# Shaping a nanobody against a DUF3343 domain-containing protein from Intestinibacter

Target sequence: MNEMYIISFNSTHQAIKCDKVFGKNEMDYAVLPTPREITQSCGISIKFSIENIDNVKEIIDENQIEYKGMYKIFKQDGKKQVEEIN

Starting nanobody: QVKLEESGGGLVQAGRSLRLSCAASEHLDSFIIMGWFRQAPGKERESVAVINTGDGSTSYADSVKGRFTISRDNAKKTLYLQMNSLKPEDTAVYYCAAARYGSNSRLSWGQGTQVTVSS

Predicted complex (target, then binder):
Amino acid sequence: MNEMYIISFNSTHQAIKCDKVFGKNEMDYAVLPTPREITQSCGISIKFSIENIDNVKEIIDENQIEYKGMYKIFKQDGKKQVEEIN
Amino acid sequence: QVKLEESGGGLVQAGRSLRLSCAASEHLDSFIIMGWFRQAPGKERESVAVINTGDGSTSYADSVKGRFTISRDNAKKTLYLQMNSLKPEDTAVYYCAAARYGSNSRLSWGQGTQVTVSS
Repeated sequence: MNEMYIISFNSTHQAIKCDKVFGKNEMDYAVLPTPREITQSCGISIKFSIENIDNVKEIIDENQIEYKGMYKIFKQDGKKQVEEIN
Repeated sequence: QVKLEESGGGLVQAGRSLRLSCAASEHLDSFIIMGWFRQAPGKERESVAVINTGDGSTSYADSVKGRFTISRDNAKKTLYLQMNSLKPEDTAVYYCAAARYGSNSRLSWGQGTQVTVSS
């Protein structure tokens, strides 16, 4: 199972807000550099467990966090693939 | 607890250079991401330069590409930002930030250092 799920942001402010909110809510998450496969401007992303996606979305909505997208990152035939989930 | 301390800020004329330093309380290899961020008066905090310490890749804001360089000295536990050809629009409080490897990885922030560029 070599897959990863992340939230990416167009705004550094929103990435920082997400980190603060997820930390206060004791969420299972990690701050990561944005993978090169996502060629967006903000270099900070949030890794989360797909099992928690409903809670992740609920917390995002409750705190009015704006994000660019949620992505699944995995390998298929030896190549990294990036697939938006939603 | 990660402690980060910035230094090297000050008042400088446009066109000149400054080097910022960020001293960390632990080895830099413990971090997955380190970076420099800035906040100008009335503006949101923005990333300036970020390094992925796992693969060594760097990213820069478009406004600083070719002028600013992020680097590190592992022996001194210090992250640097070399700022050349400074412009008045580079005026801001500059922050160092880092996140550890691990499942509870969060951003840790320094207190900031003021950079003021006069024309």

The site takes in the target's helical residues T12, H13, I16, D19, K20, G23 and K24, strand residues A30 to P33 and I44, and loop residues D28, Y29 and Q40 to G43. The starting binder meets the target with its framework and all three CDR loops. Numbering runs sequentially along each chain and follows no antibody scheme.

Every structure and outcome here is a computed prediction, untested by experiment. Each candidate is built on the best design so far and compared with it.

## N104->W/L107->N

Q: In the binder's CDR3, N104 grazes target Y29, while L107 rests against target D19 and V31. Would N104->W/L107->N likely compromise the binder's hold?

A: Yes, the predicted hold weakens, so the starting design stays. The binder docks differently, with W104 against target D28, Y29, K47, F48 and S49. N107 meets target A30 and forms a backbone hydrogen bond with Y29. These contacts apparently cannot make up for the original arrangement.

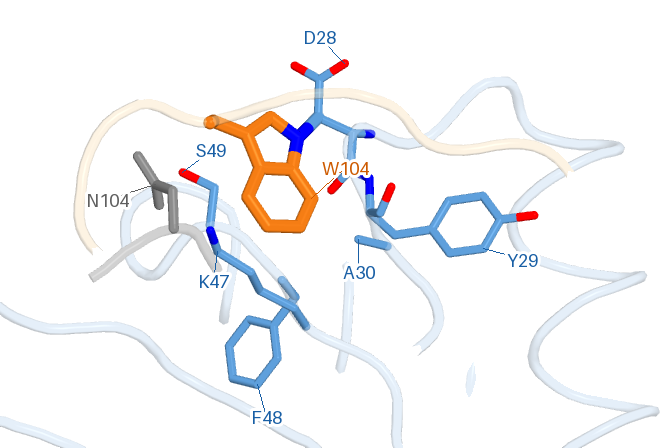
N104->W near target D28, Y29 and F48, with the old binder laid onto the new pose, the old side chain gray, the new one orange and target residues blue. Dashes in these pictures mark polar contacts in a single prediction; the text counts only contacts that most of the models share.

## S103->R/S105->G

Q: CDR3's S103 skims target D28 to A30, and S105 lies against target A30 while bonding backbone to backbone with V31. What does S103->R/S105->G do to complex formation?

A: Complex formation is predicted to be favored, and both changes are kept. R103 forms a salt bridge with target D28, while G105 only brushes target V31. Binder S47 and V50 gain contact with target C42, and binder I33 with target I44. Binder I32 leaves target P33, and R106 loses its hydrogen bond to target Y29. Either the charge pair or glycine's flexibility could be helping.

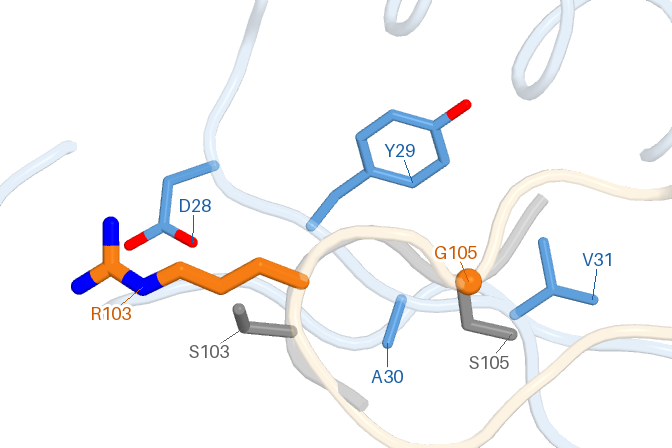
S103->R/S105->G beside target D28, Y29, A30 and V31.

## S57->E/L107->F

Q: S57 in CDR2 just reaches target R36, and binder L107 sits on target D19 and V31. Where does S57->E/L107->F belong: stronger binder, weaker binder or no change?

A: A much weaker binder is predicted, and the pair is dropped. E57 makes a salt bridge with target R36 and F107 adds target I44, but the binder shifts, taking its S47, V50 and S59 off target C42. The bulkier ring may push it out of position.

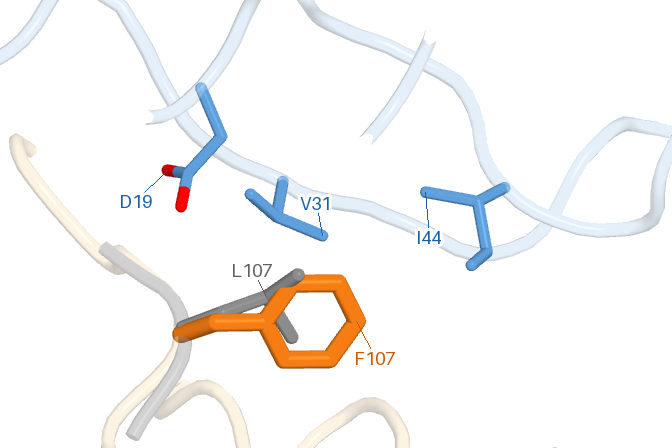
L107->F among target D19, V31 and I44.

## N52->D/T53->V

Q: In CDR2, N52 leans on target P33, and T53 has no lasting contact. Is N52->D/T53->V likely to loosen the hold?

A: Unlikely; the predicted hold tightens, making this the best design so far. D52 still meets target P33, and V53 stays clear of the target. Binder I33 gains target V31 and L32, though R103 loses its salt bridge. The pair may act indirectly, settling CDR1 against the target's strand, but neither change can be credited alone.

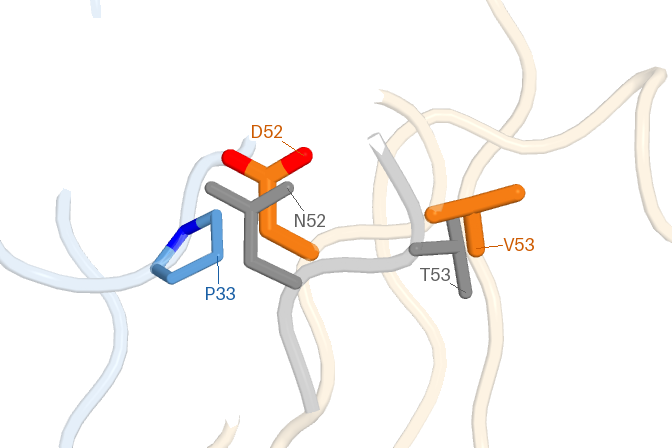
N52->D/T53->V near target P33.

## I33->L/D52->N

Q: CDR1's I33 now covers target V31, L32 and P33, and binder D52 also touches that proline. How does complex formation respond to I33->L/D52->N?

A: It is predicted to be disfavored, so neither change is kept. N52 retains target P33, but L33 loses target V31 and binder V50 leaves target C42. New hydrogen bonds to target H13 and V31 do not compensate. Isoleucine's branching may fit the strand better, although the return to asparagine could also matter.

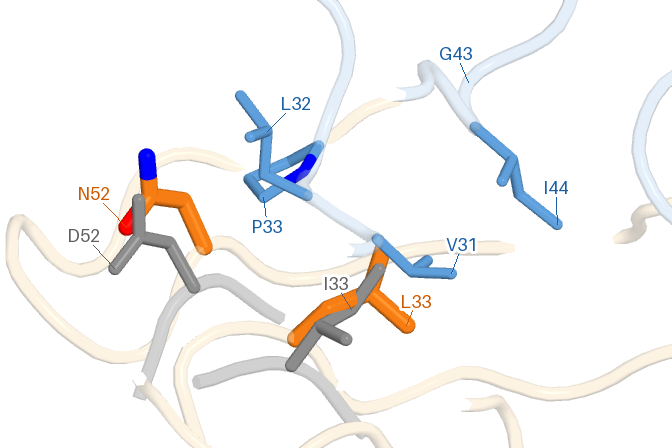
I33->L/D52->N with target V31, L32, P33 and I44.

## G102->S/R106->S

Q: In CDR3, G102 brushes target Y29, and R106 lightly touches target D19, K20, G23, K24 and Y29. Does G102->S/R106->S give a stronger binder, a weaker one or no change?

A: Essentially no change is predicted, and the pair is not adopted. S102 still brushes target Y29, and S106 hydrogen-bonds to it. Arginine's glancing contacts seem replaceable, at least by a small polar residue.

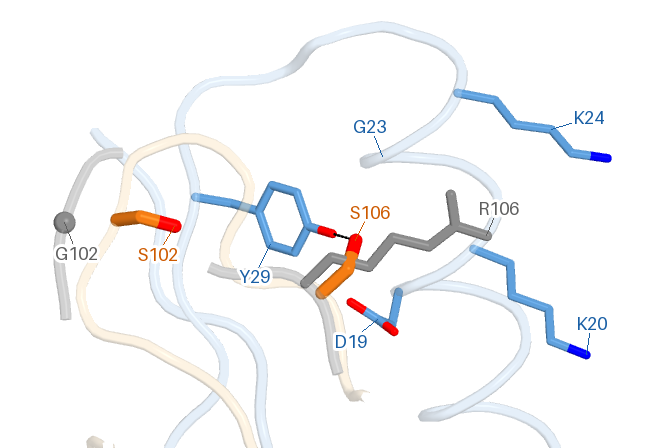
G102->S/R106->S near target D19, K20, G23, K24 and Y29.

## G102->D/R106->Y

Q: Binder G102 and R106 again start with only light contacts, around target Y29 and the nearby helix. Would G102->D/R106->Y undermine the hold?

A: Yes, severely in the prediction, and it is discarded. The binder takes a different pose, with D102 forming a salt bridge and a backbone hydrogen bond to target K47, and Y106 grazing target A30. The new charge may draw the loop away, or the ring may fit poorly beside the helix.

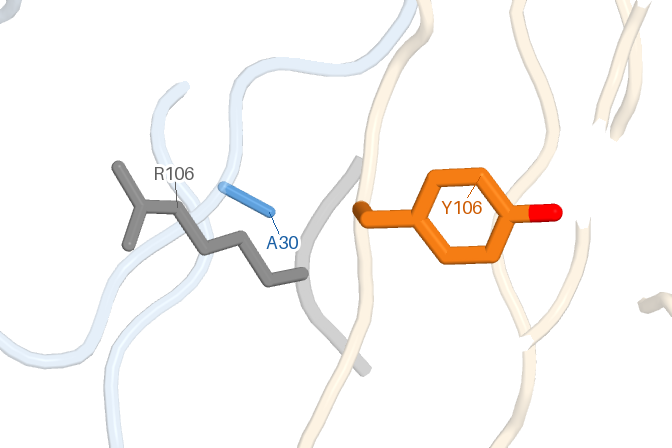
R106->Y near target A30, with the old binder laid onto the new pose.

## S59->V/G105->P

Q: CDR2's S59 contacts target C42, and CDR3's G105 skims target Y29 and V31. What would you predict for complex formation with S59->V/G105->P?

A: It is predicted to be strongly disfavored, and the changes are dropped. V59 meets target G43, while P105 rests on target A30 and restores the backbone bond to V31. Binder I33, however, loses target V31 and L32, and binder S47 loses target C42. Proline may stiffen CDR3 at the expense of packing elsewhere, though valine could share the blame.

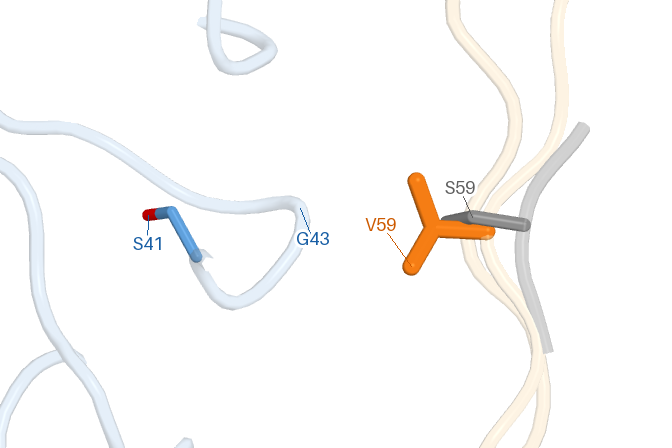
S59->V near target S41 and G43, with the old binder laid onto the new pose.

## I33->Y/L107->K

Q: Binder I33 spans target V31 to P33, while L107 contacts target V31 and D19, with a backbone hydrogen bond to the latter. Is the binder with I33->Y/L107->K stronger, weaker or unchanged?

A: Far weaker, by prediction, so it is set aside. No reliable pose emerges, leaving no contacts to interpret. A large ring and a charge may both be hard to accommodate near the target's nonpolar V31.

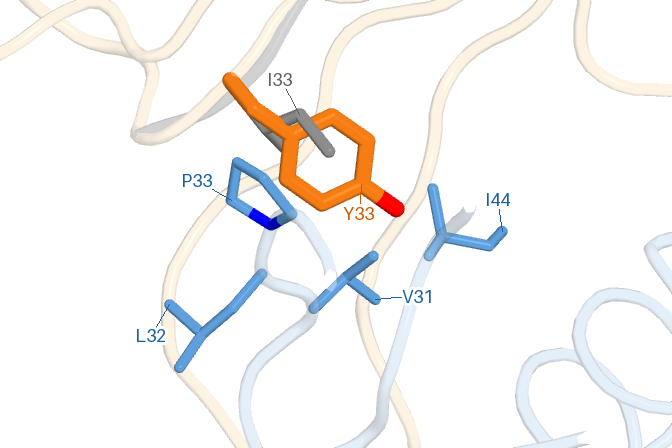
I33->Y with target V31, L32, P33 and I44, the variant laid onto the earlier design's pose.

## V50->M/R103->K

Q: CDR2's V50 nestles against target P33 and C42, while CDR3's R103 only grazes target D28. Would V50->M/R103->K likely cost the binder its grip?

A: The modelled grip weakens greatly, and neither change stays. M50 keeps target C42 but trades P33 for I44, which the binder's framework F37 no longer touches. K103 has no stable contact. The longer methionine plausibly crowds out F37, though its effect is not isolated.

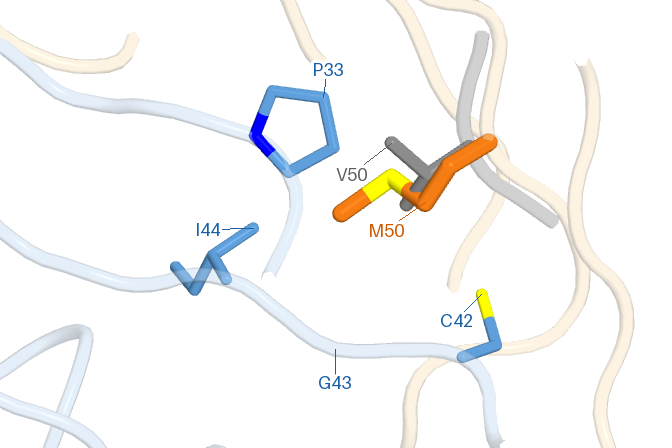
V50->M among target P33, C42, G43 and I44.

## D52->N/L107->F

Q: Binder D52 rests on target P33, and L107 on target D19 and V31. How does D52->N/L107->F affect complex formation?

A: Formation is predicted to be heavily disfavored, and the pair is rejected. N52 keeps target P33, but F107 leaves target D19 and reaches I44. The binder shifts: its I33 loses target V31 and L32, and its S47 loses target C42, while its D55 gains a salt bridge with target R36. Both candidates carrying F107 shift, suggesting that the ring is too bulky here.

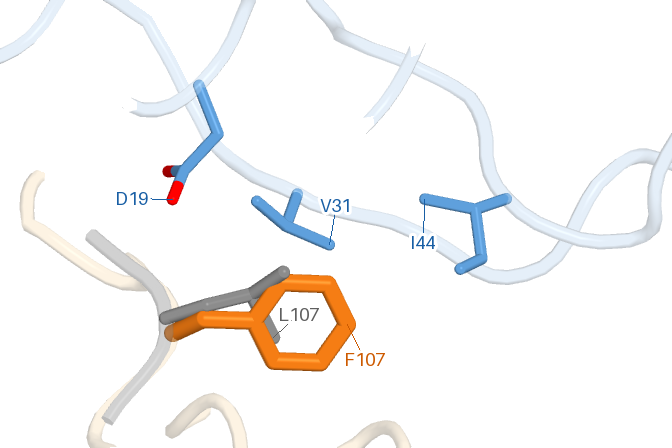
L107->F beside target D19, V31 and I44.

## D52->V/R106->Q

Q: Binder D52 touches target P33, and R106 skims the target's helix and Y29. Which bin takes D52->V/R106->Q: stronger, weaker or no change?

A: Predicted binding is much weaker, so the best design so far stands. V52 keeps target P33 and Q106 settles on target Y29, but the pose shifts. Binder I33 loses target V31, and binder S47 and V50 lose target C42. Aspartate may help position CDR2 in a way that contact alone does not reveal.

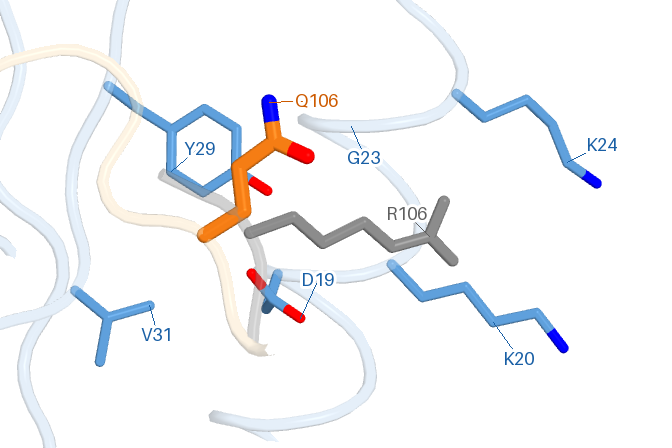
R106->Q near target D19, K20, K24 and Y29.

## D52->W/L107->Y

Q: With binder D52 against target P33 and L107 against target D19 and V31, would D52->W/L107->Y likely compromise the hold?

A: Yes, the predicted hold is far poorer, and both changes are discarded. The binder cannot be placed with confidence, so crowding by two large aromatic side chains is only a guess.

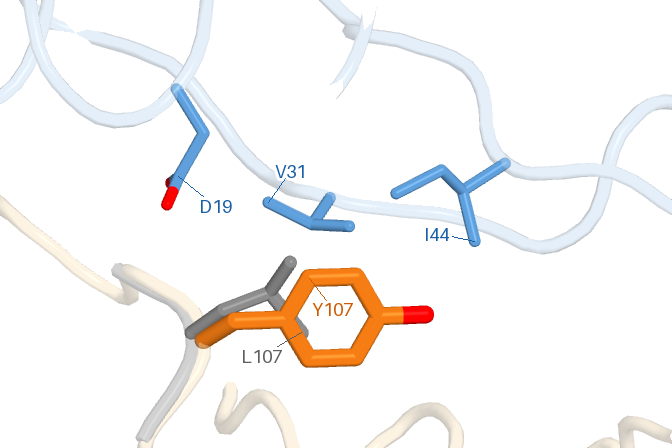
L107->Y with target D19, V31 and I44, the variant laid onto the earlier design's pose.

## V50->L/L107->Y

Q: Binder V50 contacts target P33 and C42, and L107 contacts target D19 and V31. What becomes of complex formation with V50->L/L107->Y?

A: It is predicted to be sharply disfavored, and this candidate is dropped. Again the pose is too uncertain to read. Tyrosine at binder position 107 is the common suspect, although the larger residue at 50 may contribute.

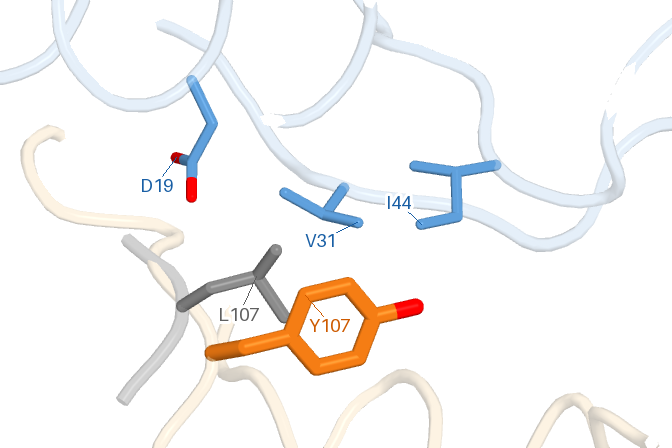
L107->Y near target D19, V31 and I44.

## I33->Y/N104->D

Q: Binder I33 lies along target V31, L32 and P33, while N104 makes no consistent contact. Does I33->Y/N104->D strengthen binding, weaken it or leave it alone?

A: Predicted binding is far weaker, and neither change is retained. Y33 keeps those contacts and adds target I44, while D104 grazes target Y29. Binder S47, however, loses a hydrogen bond to target T12 and its contact with C42. The ring may gain its extra reach at the framework's expense.

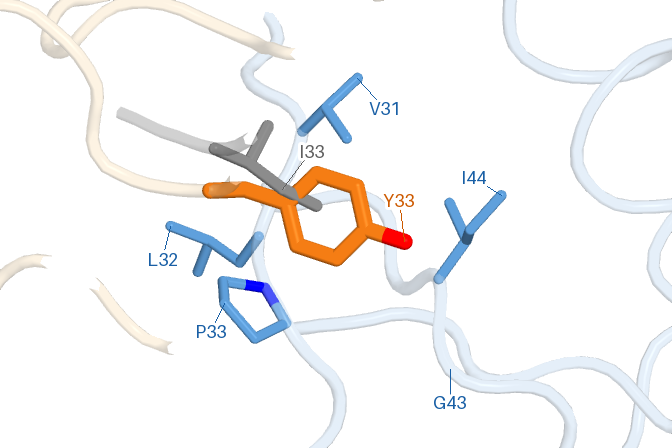
I33->Y against target V31, L32, P33 and I44.

## Y101->R/G102->I

Q: In CDR3, Y101 has no regular partner on the target, and G102 brushes target Y29. Is Y101->R/G102->I likely to weaken the hold?

A: Unlikely; the predicted hold stays about the same, and the pair is not carried forward. Neither new side chain engages the target steadily. Binder R103 regains its salt bridge with target D28, and N104 bonds backbone to backbone with target Y29. Such polar contacts at the rim appear to add little.

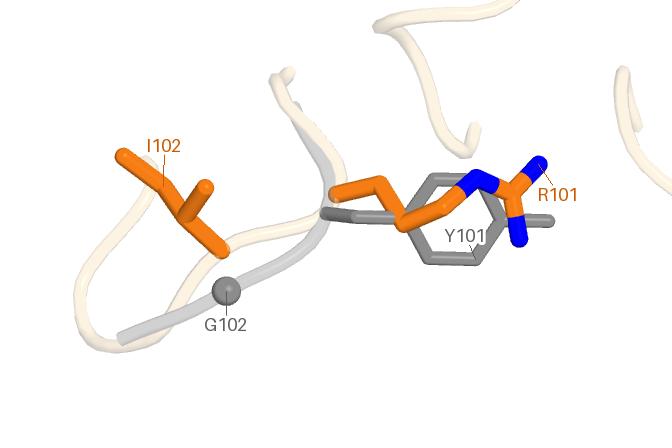
Y101->R/G102->I, with no target residue close enough to be drawn.

## The resulting design and what the target wants

The best design overall carries N52->D/T53->V/S103->R/S105->G. It is predicted to bind far better than the start, with a confidently modelled interface.

Final sequence: QVKLEESGGGLVQAGRSLRLSCAASEHLDSFIIMGWFRQAPGKERESVAVIDVGDGSTSYADSVKGRFTISRDNAKKTLYLQMNSLKPEDTAVYYCAAARYGRNGRLSWGQGTQVTVSS

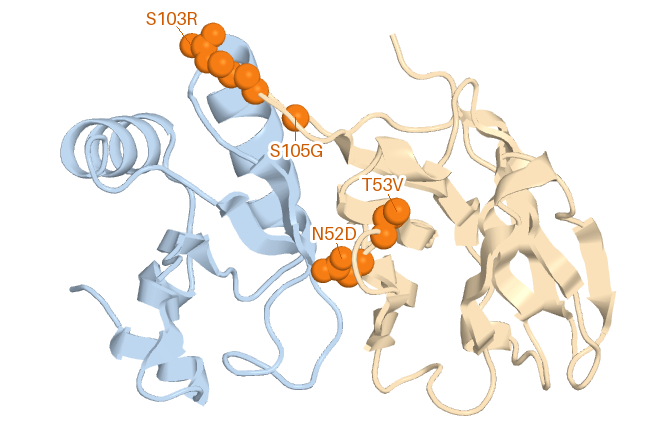
The whole final complex, with the target pale blue, the binder pale orange and the side chains that differ from the start as orange spheres.

The predictions favor modestly sized aliphatic side chains over the target's strand: binder I33 on target V31 to P33, V50 on target P33 and C42, A99 on target V31, and L107 on target D19 and V31. Small polar binder residues S47 and S59 meet target C42, with S47 also hydrogen-bonding to target T12. The framework, never varied, also supplies F37 against target T12 and I44, E44 against target H13, and R45 and W109 against target I16.

They also favor keeping the binder's D52/V53 and R103/G105 pairs, while its positions 101, 102 and 106 tolerate some substitutions. They disfavor aromatic rings at binder positions 33 and 107, polar or charged replacements for L107, and longer side chains at 50, though changes always come in pairs, so these single-position lessons are inferences. Above all, a new salt bridge or hydrogen bond is not predicted to pay when packing on target V31 to P33 and C42 is disturbed.